Side-chain swaps in a minibinder against human RPB4

A tyrosine on a helix of RPB4, a subunit of human RNA polymerase II, offered an 87-residue minibinder both a ring to pack against and a hydrogen-bonding partner. Every structure and binding outcome described here came from a predictive model, and none was measured.

Target sequence: MAAGGSDPRAGDVEEDASQLIFPKEFETAETLLNSEVHMLLEHRKQQNESAEDEQELSEVFMKTLNYTARFSRFKNRETIASVRSLLLQKKLHKFELACLANLCPETAEESKALIPSLEGRFEDEELQQILDDIQTKRSFQY

Starting binder: GSSSSAKAAKRAFAKRQLQSEAVDYLLAQYLEAGDEGDGEAEASLFSILDDFFDAVDALEDPDADVEAVEEKGKEIKAKFLRFMKRR

The predicted pose of the binder on its target:
């Protein structure tokens, strides 16, 4: 039984996202887009401000809120759902889906450089169309 | 001229590459640890997130040592994978 991989050249650890080799725990973990994290943190912040109990928001909470605000690609849940629905129709690992949605690469070449596991999985024209469709959905989120 | 533009492109790509490495799971795990009240896990993830935010910010410097930041990114990924293996 060659569990863990048919060609395990990486040392002891599942260390190469480019080959989609992850610890087993990642397979059951939720993925969240930066935009989703931002919305959750903003909601949590508003709940804290509305409560009569004063609670300190940690430095990491604020840094995370600011990071996700800065790199959020989508402004509303409807656009996020539309992008997720688009990407779920493709044969993508959930890590690849999250990376594509978070980074929104402009070209197929860029997407494969950033997400090496995409190499050989799609024709460049098909991959480019996926990326263009994401940009179209971003354009409609007024 | 173009050397300056190439340096900027190198920094931009390194930043996006850093952001592509399992960050989605890191953020989700941090939120889950907080919701579960697991202070030890939350503190461990805080340390990793802080290093990650610092690495992203370091690449805003036009004179950034991109190779050093890329090595830091590998350390960040290794810390996170070890955390996930224990959990």
């Amino acid at each position: 039984m060659a569990a863990g991989g048919s060609d395990p050249r990486a040392g002891d650890v599942e260390e190469d996202a480019s080959q989609l080799i992850f610890p087993k725990e990642f397979e059951t973990a939720e993925t969240l887009l930066n935009s989703e994290v931002h919305m959750l943190l903003e909601h949590r912040k508003q709940q804290n401000e509305s409560a009569e109990d004063e609670q300190e928001l940690s430095e990491v909470f604020m840094k995370t809120l600011n990071y996700t605000a800065r790199f959020s690609r989508f402004k509303n849940r409807e656009t996020i759902a539309s992008v997720r629905s688009l990407l779920l129709q493709k044969k993508l690992h959930k890590f690849e889906l999250a990376c594509l949605a978070n980074l929104c690469p402009e070209t197929a070449e860029e997407s494969k450089a950033l997400i090496p596991s995409l190499e050989g999985r799609f024709e460049d024209e098909e991959l480019q169309q996926i990326l263009d469709d994401i940009q179209t959905k971003r354009s409609f989120q007024y | 001229g173009s050397s300056s533009s190439a340096k900027a492109a190198k920094r931009a790509f390194a930043k996006r590459q850093l952001q592509s490495e399992a960050v989605d799971y890191l953020l989700a795990q941090y939120l889950e640890a907080g919701d579960e009240g697991d202070g030890e896990a939350e503190a461990s993830l805080f340390s990793i997130l802080d290093d990650f935010f610092d690495a992203v910010d370091a690449l805003e410097d036009p004179d950034a040592d991109v190779e050093a930041v890329e090595e830091k990114g590998k350390e960040i990924k290794a810390k996170f994978l070890r955390f996930m293996k224990r959990r």

That tyrosine, target Tyr67, lay against binder Gln19, Phe52, Phe53 and Val56. Elsewhere, the binder's first helix reached target Leu114, its second ran past target Leu32 and Val37, and its fourth covered target Phe26. Each trial applied one or more swaps to the incumbent, the best design so far, and was judged against it.

Trial 1 put leucine in place of Asp35, a second-helix residue that formed a salt bridge with target Arg44. The swap was computed to be unfavorable and was dropped. Leucine only grazed the arginine, so a charge pair had apparently been surrendered for almost no packing.

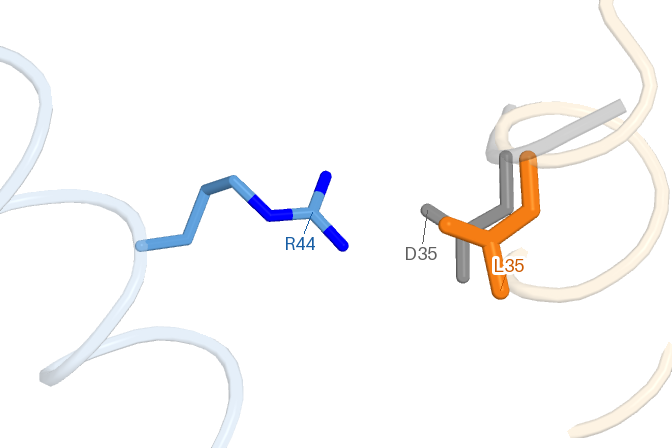
Leucine (orange) in place of binder Asp35 (gray), beside target Arg44 (blue). Here and below, any dashes link polar atoms that lie close in one sampled model; the text goes by what most predictions agree on, which may be fewer bonds.

In trial 2, the third helix received aspartate in place of Glu60, which paired with target Arg70. The computed effect was neutral, and the incumbent stayed. Aspartate kept the salt bridge, suggesting that either length of acid could reach this arginine.

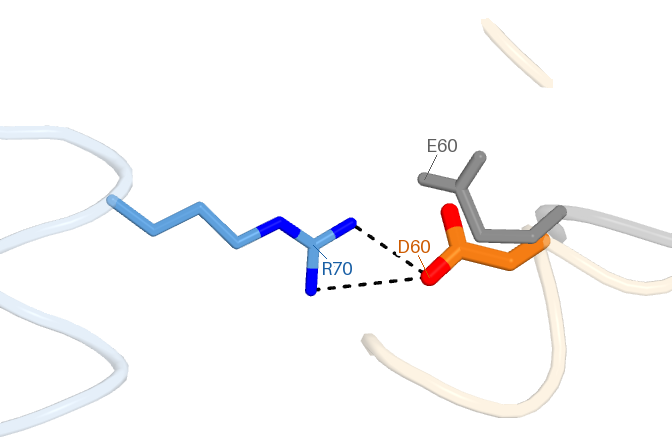
Aspartate in place of binder Glu60, with target Arg70.

Trial 3 tested isoleucine in place of Gln17, a first-helix residue that brushed target Leu114. This was computed to be strongly unfavorable and was discarded. The complex could not be modelled with confidence, so no contacts explained the result. Possibly a nonpolar side chain branching close to the backbone suited this spot poorly.

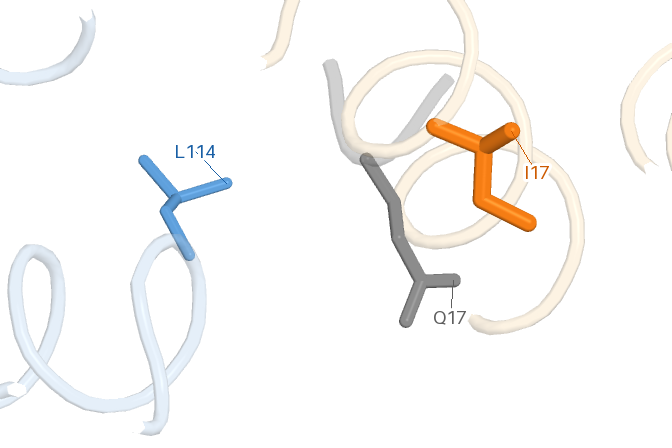
Isoleucine in place of binder Gln17, with target Leu114.

Trial 4 introduced leucine in place of Gly34, which sat in the second helix without any consistent target contact. Computed to be strongly favorable, this variant became the incumbent. Leu34 packed against target Arg44 and Phe61 and made a backbone hydrogen bond to the arginine. Nearby, binder Tyr30 settled against target Phe61 and Thr64 and hydrogen-bonded to the Phe61 backbone. Leucine probably filled vacant space, and may also have steadied the helix better than flexible glycine.

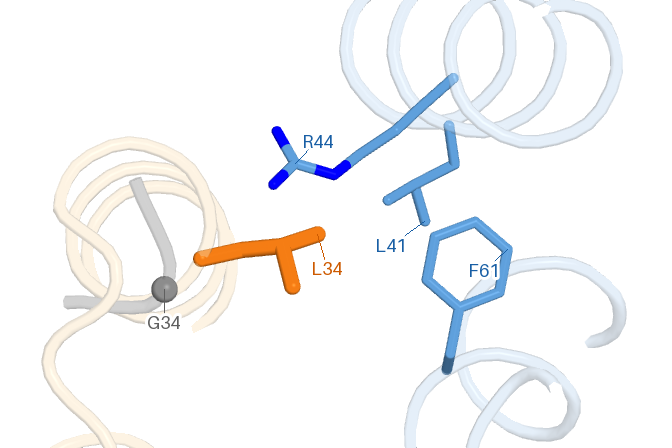
Leucine in place of binder Gly34, with target Leu41, Arg44 and Phe61.

Trial 5 used leucine in place of Val56, which rested on target Tyr67 and Phe71 from the third helix. The result was computed to be unfavorable, so valine remained. Leucine still met Tyr67 but lost Phe71, implying that compact valine fitted these rings better.

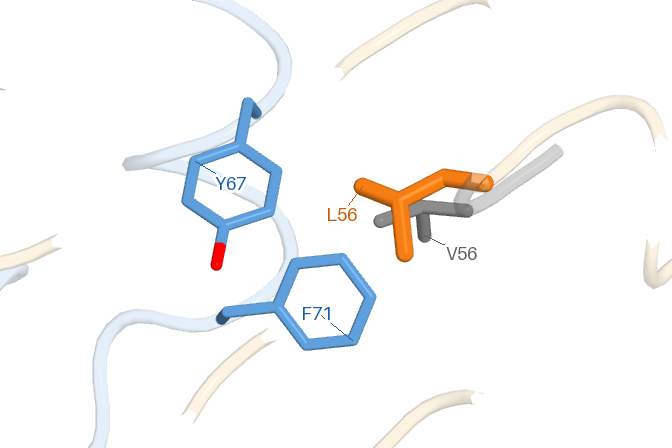
Leucine in place of binder Val56, with target Tyr67 and Phe71.

For trial 6, the second helix carried valine in place of Leu31, which touched target Val37, Leu40 and Leu41. The swap was computed to be favorable and joined Leu34 in the incumbent. Valine lay against target Leu32 and Val37, while binder Tyr30 picked up target Leu41 and binder Ala28 reached target Thr31. The smaller side chain may have let its neighbors seat more closely.

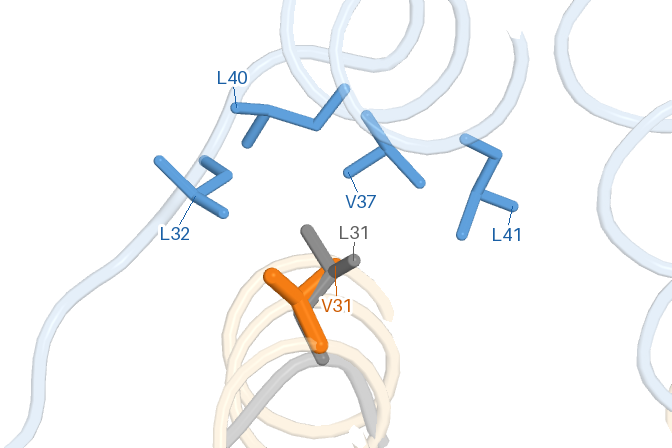
Valine in place of binder Leu31, with target Leu32, Val37, Leu40 and Leu41.

Trial 7 combined methionine in place of Phe13, leucine in place of Ser20, tryptophan in place of Tyr25 and tryptophan in place of Lys85. Phe13 had covered target Ala113 and Leu114, and Ser20 had hydrogen-bonded to the latter's backbone. Tyr25 had occupied a patch including target Phe26 and Phe95, while Lys85 skimmed target Glu14 and Glu25.

The set was computed to be strongly unfavorable and was abandoned. Met13 lost target Ala113, Leu20 traded the hydrogen bond for nonpolar contacts, and binder Arg16 came away from target Leu103. New hydrogen bonds from Trp25 to the target Phe26 backbone and from Trp85 to target Asp7 evidently did not compensate. Disturbance of the first helix was a plausible cause, but no single swap could be blamed.

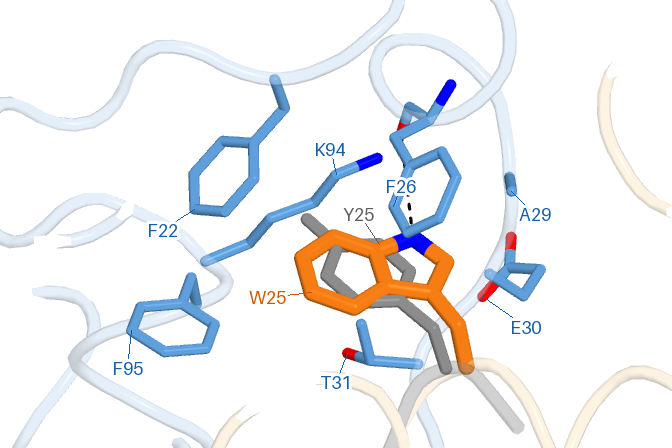
Tryptophan in place of binder Tyr25, with target residues including Phe22, Phe26 and Phe95.

Trial 8 brought together lysine in place of Gln17, serine in place of Glu21, proline in place of Asp24 and aspartate in place of Glu60. Gln17 had lightly touched target Leu114, as the loop residue Glu21 had target Phe95 and Cys99. Asp24, early in the second helix, had packed against target Thr31 and Ala98 and hydrogen-bonded to target Leu32 and Asn102. Glu60 had paired with target Arg70.

The combination was computed to be slightly favorable, and all four swaps entered the incumbent. Lys17 hydrogen-bonded to the backbone of target Ala113 and Leu114. Pro24 kept the packing and the backbone bond to Leu32 but lost Asn102, while Ser21 and Asp60 behaved like their predecessors. Lysine's new bonds or proline's rigidity may have helped, though neither was tested alone.

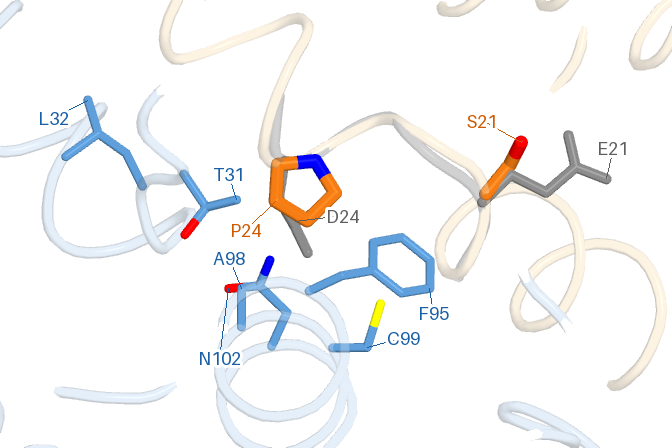
Proline in place of binder Asp24 and serine in place of binder Glu21, with target Thr31, Leu32, Phe95, Ala98, Cys99 and Asn102.

Trial 9 put lysine in place of Arg16, phenylalanine in place of Tyr25, aspartate in place of Phe46 and phenylalanine in place of Met84, one swap per helix. Arg16 had engaged target Leu103, Glu110 and Leu114, Phe46 had touched target Val60, and Tyr25 and Met84 had both met target Phe26. Together the swaps were computed to be neutral, and none was kept. Lys16 preserved the salt bridge to Glu110 but lost a hydrogen bond to the Leu103 backbone. The other new residues retained most of the old partners, which may explain why little changed.

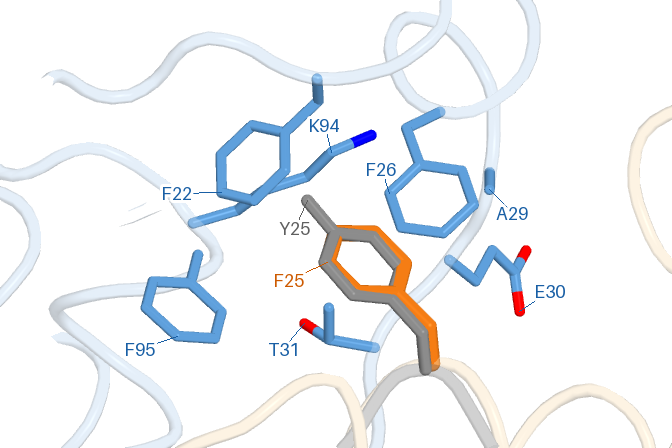
Phenylalanine in place of binder Tyr25, with target residues including Phe26, Lys94 and Phe95.

In trial 10, tyrosine stood in place of Glu42, a third-helix residue in marginal contact with target Ser58. This was computed to make no appreciable difference, leaving the incumbent unchanged. The ring found no lasting partner, probably because the position was too peripheral.

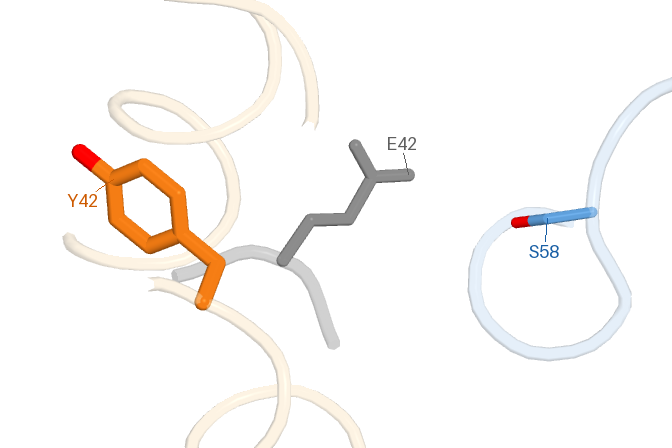
Tyrosine in place of binder Glu42, with target Ser58.

Trial 11 examined asparagine in place of Lys77, which formed a salt bridge from the fourth helix to target Glu15. The swap was computed to be neutral and was not adopted. Asparagine made no regular target contact. The lost bridge may have been worth little because Glu15 lay in a potentially mobile loop.

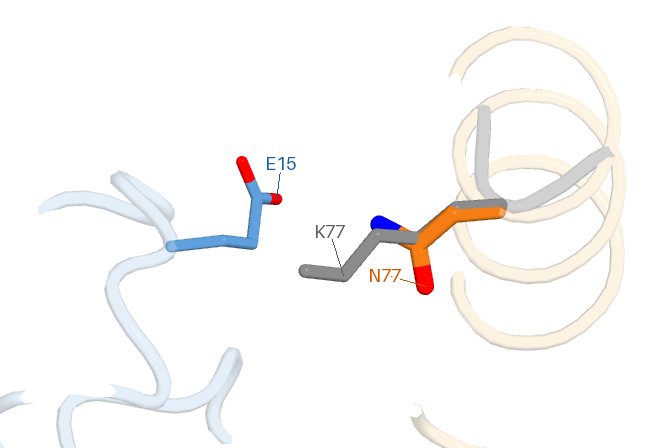
Asparagine in place of binder Lys77, with target Glu15.

Trial 12 gave the first helix leucine in place of Lys15, which leaned on target Phe71 near the like charge of target Arg70. The computed outcome was neutral, and lysine stayed. Leucine kept the ring contact and removed the charge, but binder Asp57 lost its bridge to Arg70, so the effects may have cancelled.

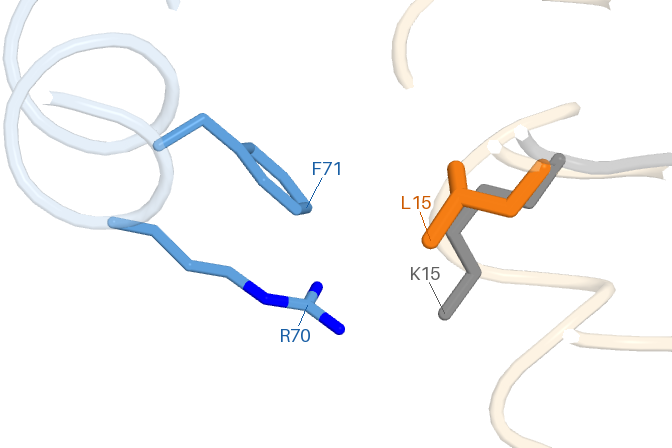
Leucine in place of binder Lys15, with target Arg70 and Phe71.

Trial 13 set glutamate in place of Tyr25, whose ring contacted target Phe22, Phe26, Ala29, Thr31, Lys94 and Phe95. Computed to be neutral, it did not displace the incumbent. Glutamate retained only Ala29 and Thr31, while binder Ala22 reached target Phe26 and binder Pro24 reached target Cys99. Those neighbors may have compensated, or the ring contributed less than its contacts suggested.

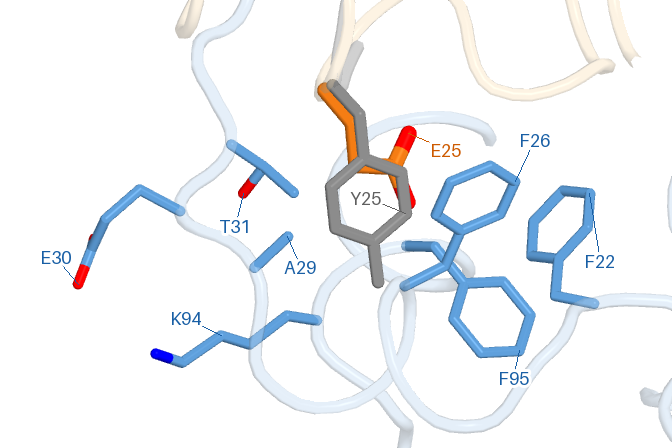
Glutamate in place of binder Tyr25, with target residues including Phe26, Ala29 and Thr31.

Trial 14 combined serine in place of Lys7, glycine in place of Ser20, aspartate in place of Phe46 and alanine in place of Gly73. Ser20 had bonded to the target Leu114 backbone and Phe46 had met target Val60, whereas the others had no persistent target partners. The group was computed to be neutral and was set aside. Asp46 still touched Val60, but binder positions 17 and 20 lost their hydrogen bonds to the target backbone. Those bonds were perhaps dispensable, unless another swap offset their loss.

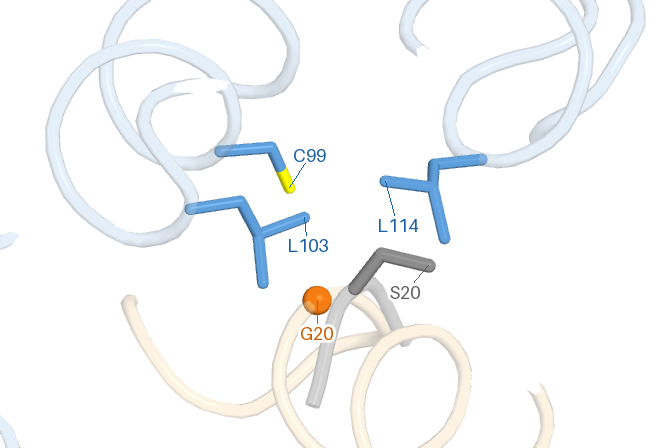
Glycine in place of binder Ser20, with target Cys99, Leu103 and Leu114.

The best design overall was the incumbent from trial 8, carrying Lys17, Ser21, Pro24, Val31, Leu34 and Asp60. It was computed to be strongly favorable relative to the start, with a confidently predicted interface.

Final binder: GSSSSAKAAKRAFAKRKLQSSAVPYLLAQYVEALDEGDGEAEASLFSILDDFFDAVDALDDPDADVEAVEEKGKEIKAKFLRFMKRR

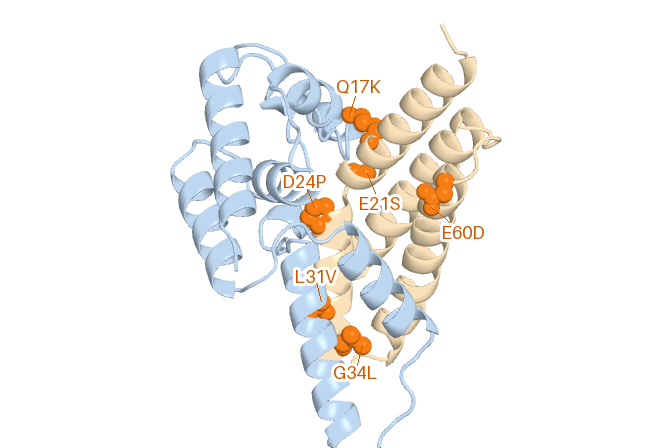
The final complex, with the target pale blue, the binder pale orange and side chains differing from the start as orange spheres.

The predictions most clearly favored well-fitted nonpolar side chains on the binder's second helix: leucine at 34 against target Arg44 and Phe61, and the smaller valine at 31, with binder Tyr30 packed alongside. They also favored valine at binder position 56 against target Tyr67 and Phe71, and aspartate at 35 facing target Arg44. Either acid served at binder position 60, and a long polar side chain suited 17.

The swaps to avoid in the binder, by these predictions, were leucine at 35 or 56, isoleucine at 17, and the combined changes at 13, 20, 25 and 85. Binder positions 15, 25, 42 and 77 each tolerated a very different side chain. Overall, the predictions rewarded added nonpolar bulk where it met unoccupied target surface, and disfavored it where it disturbed an existing fit.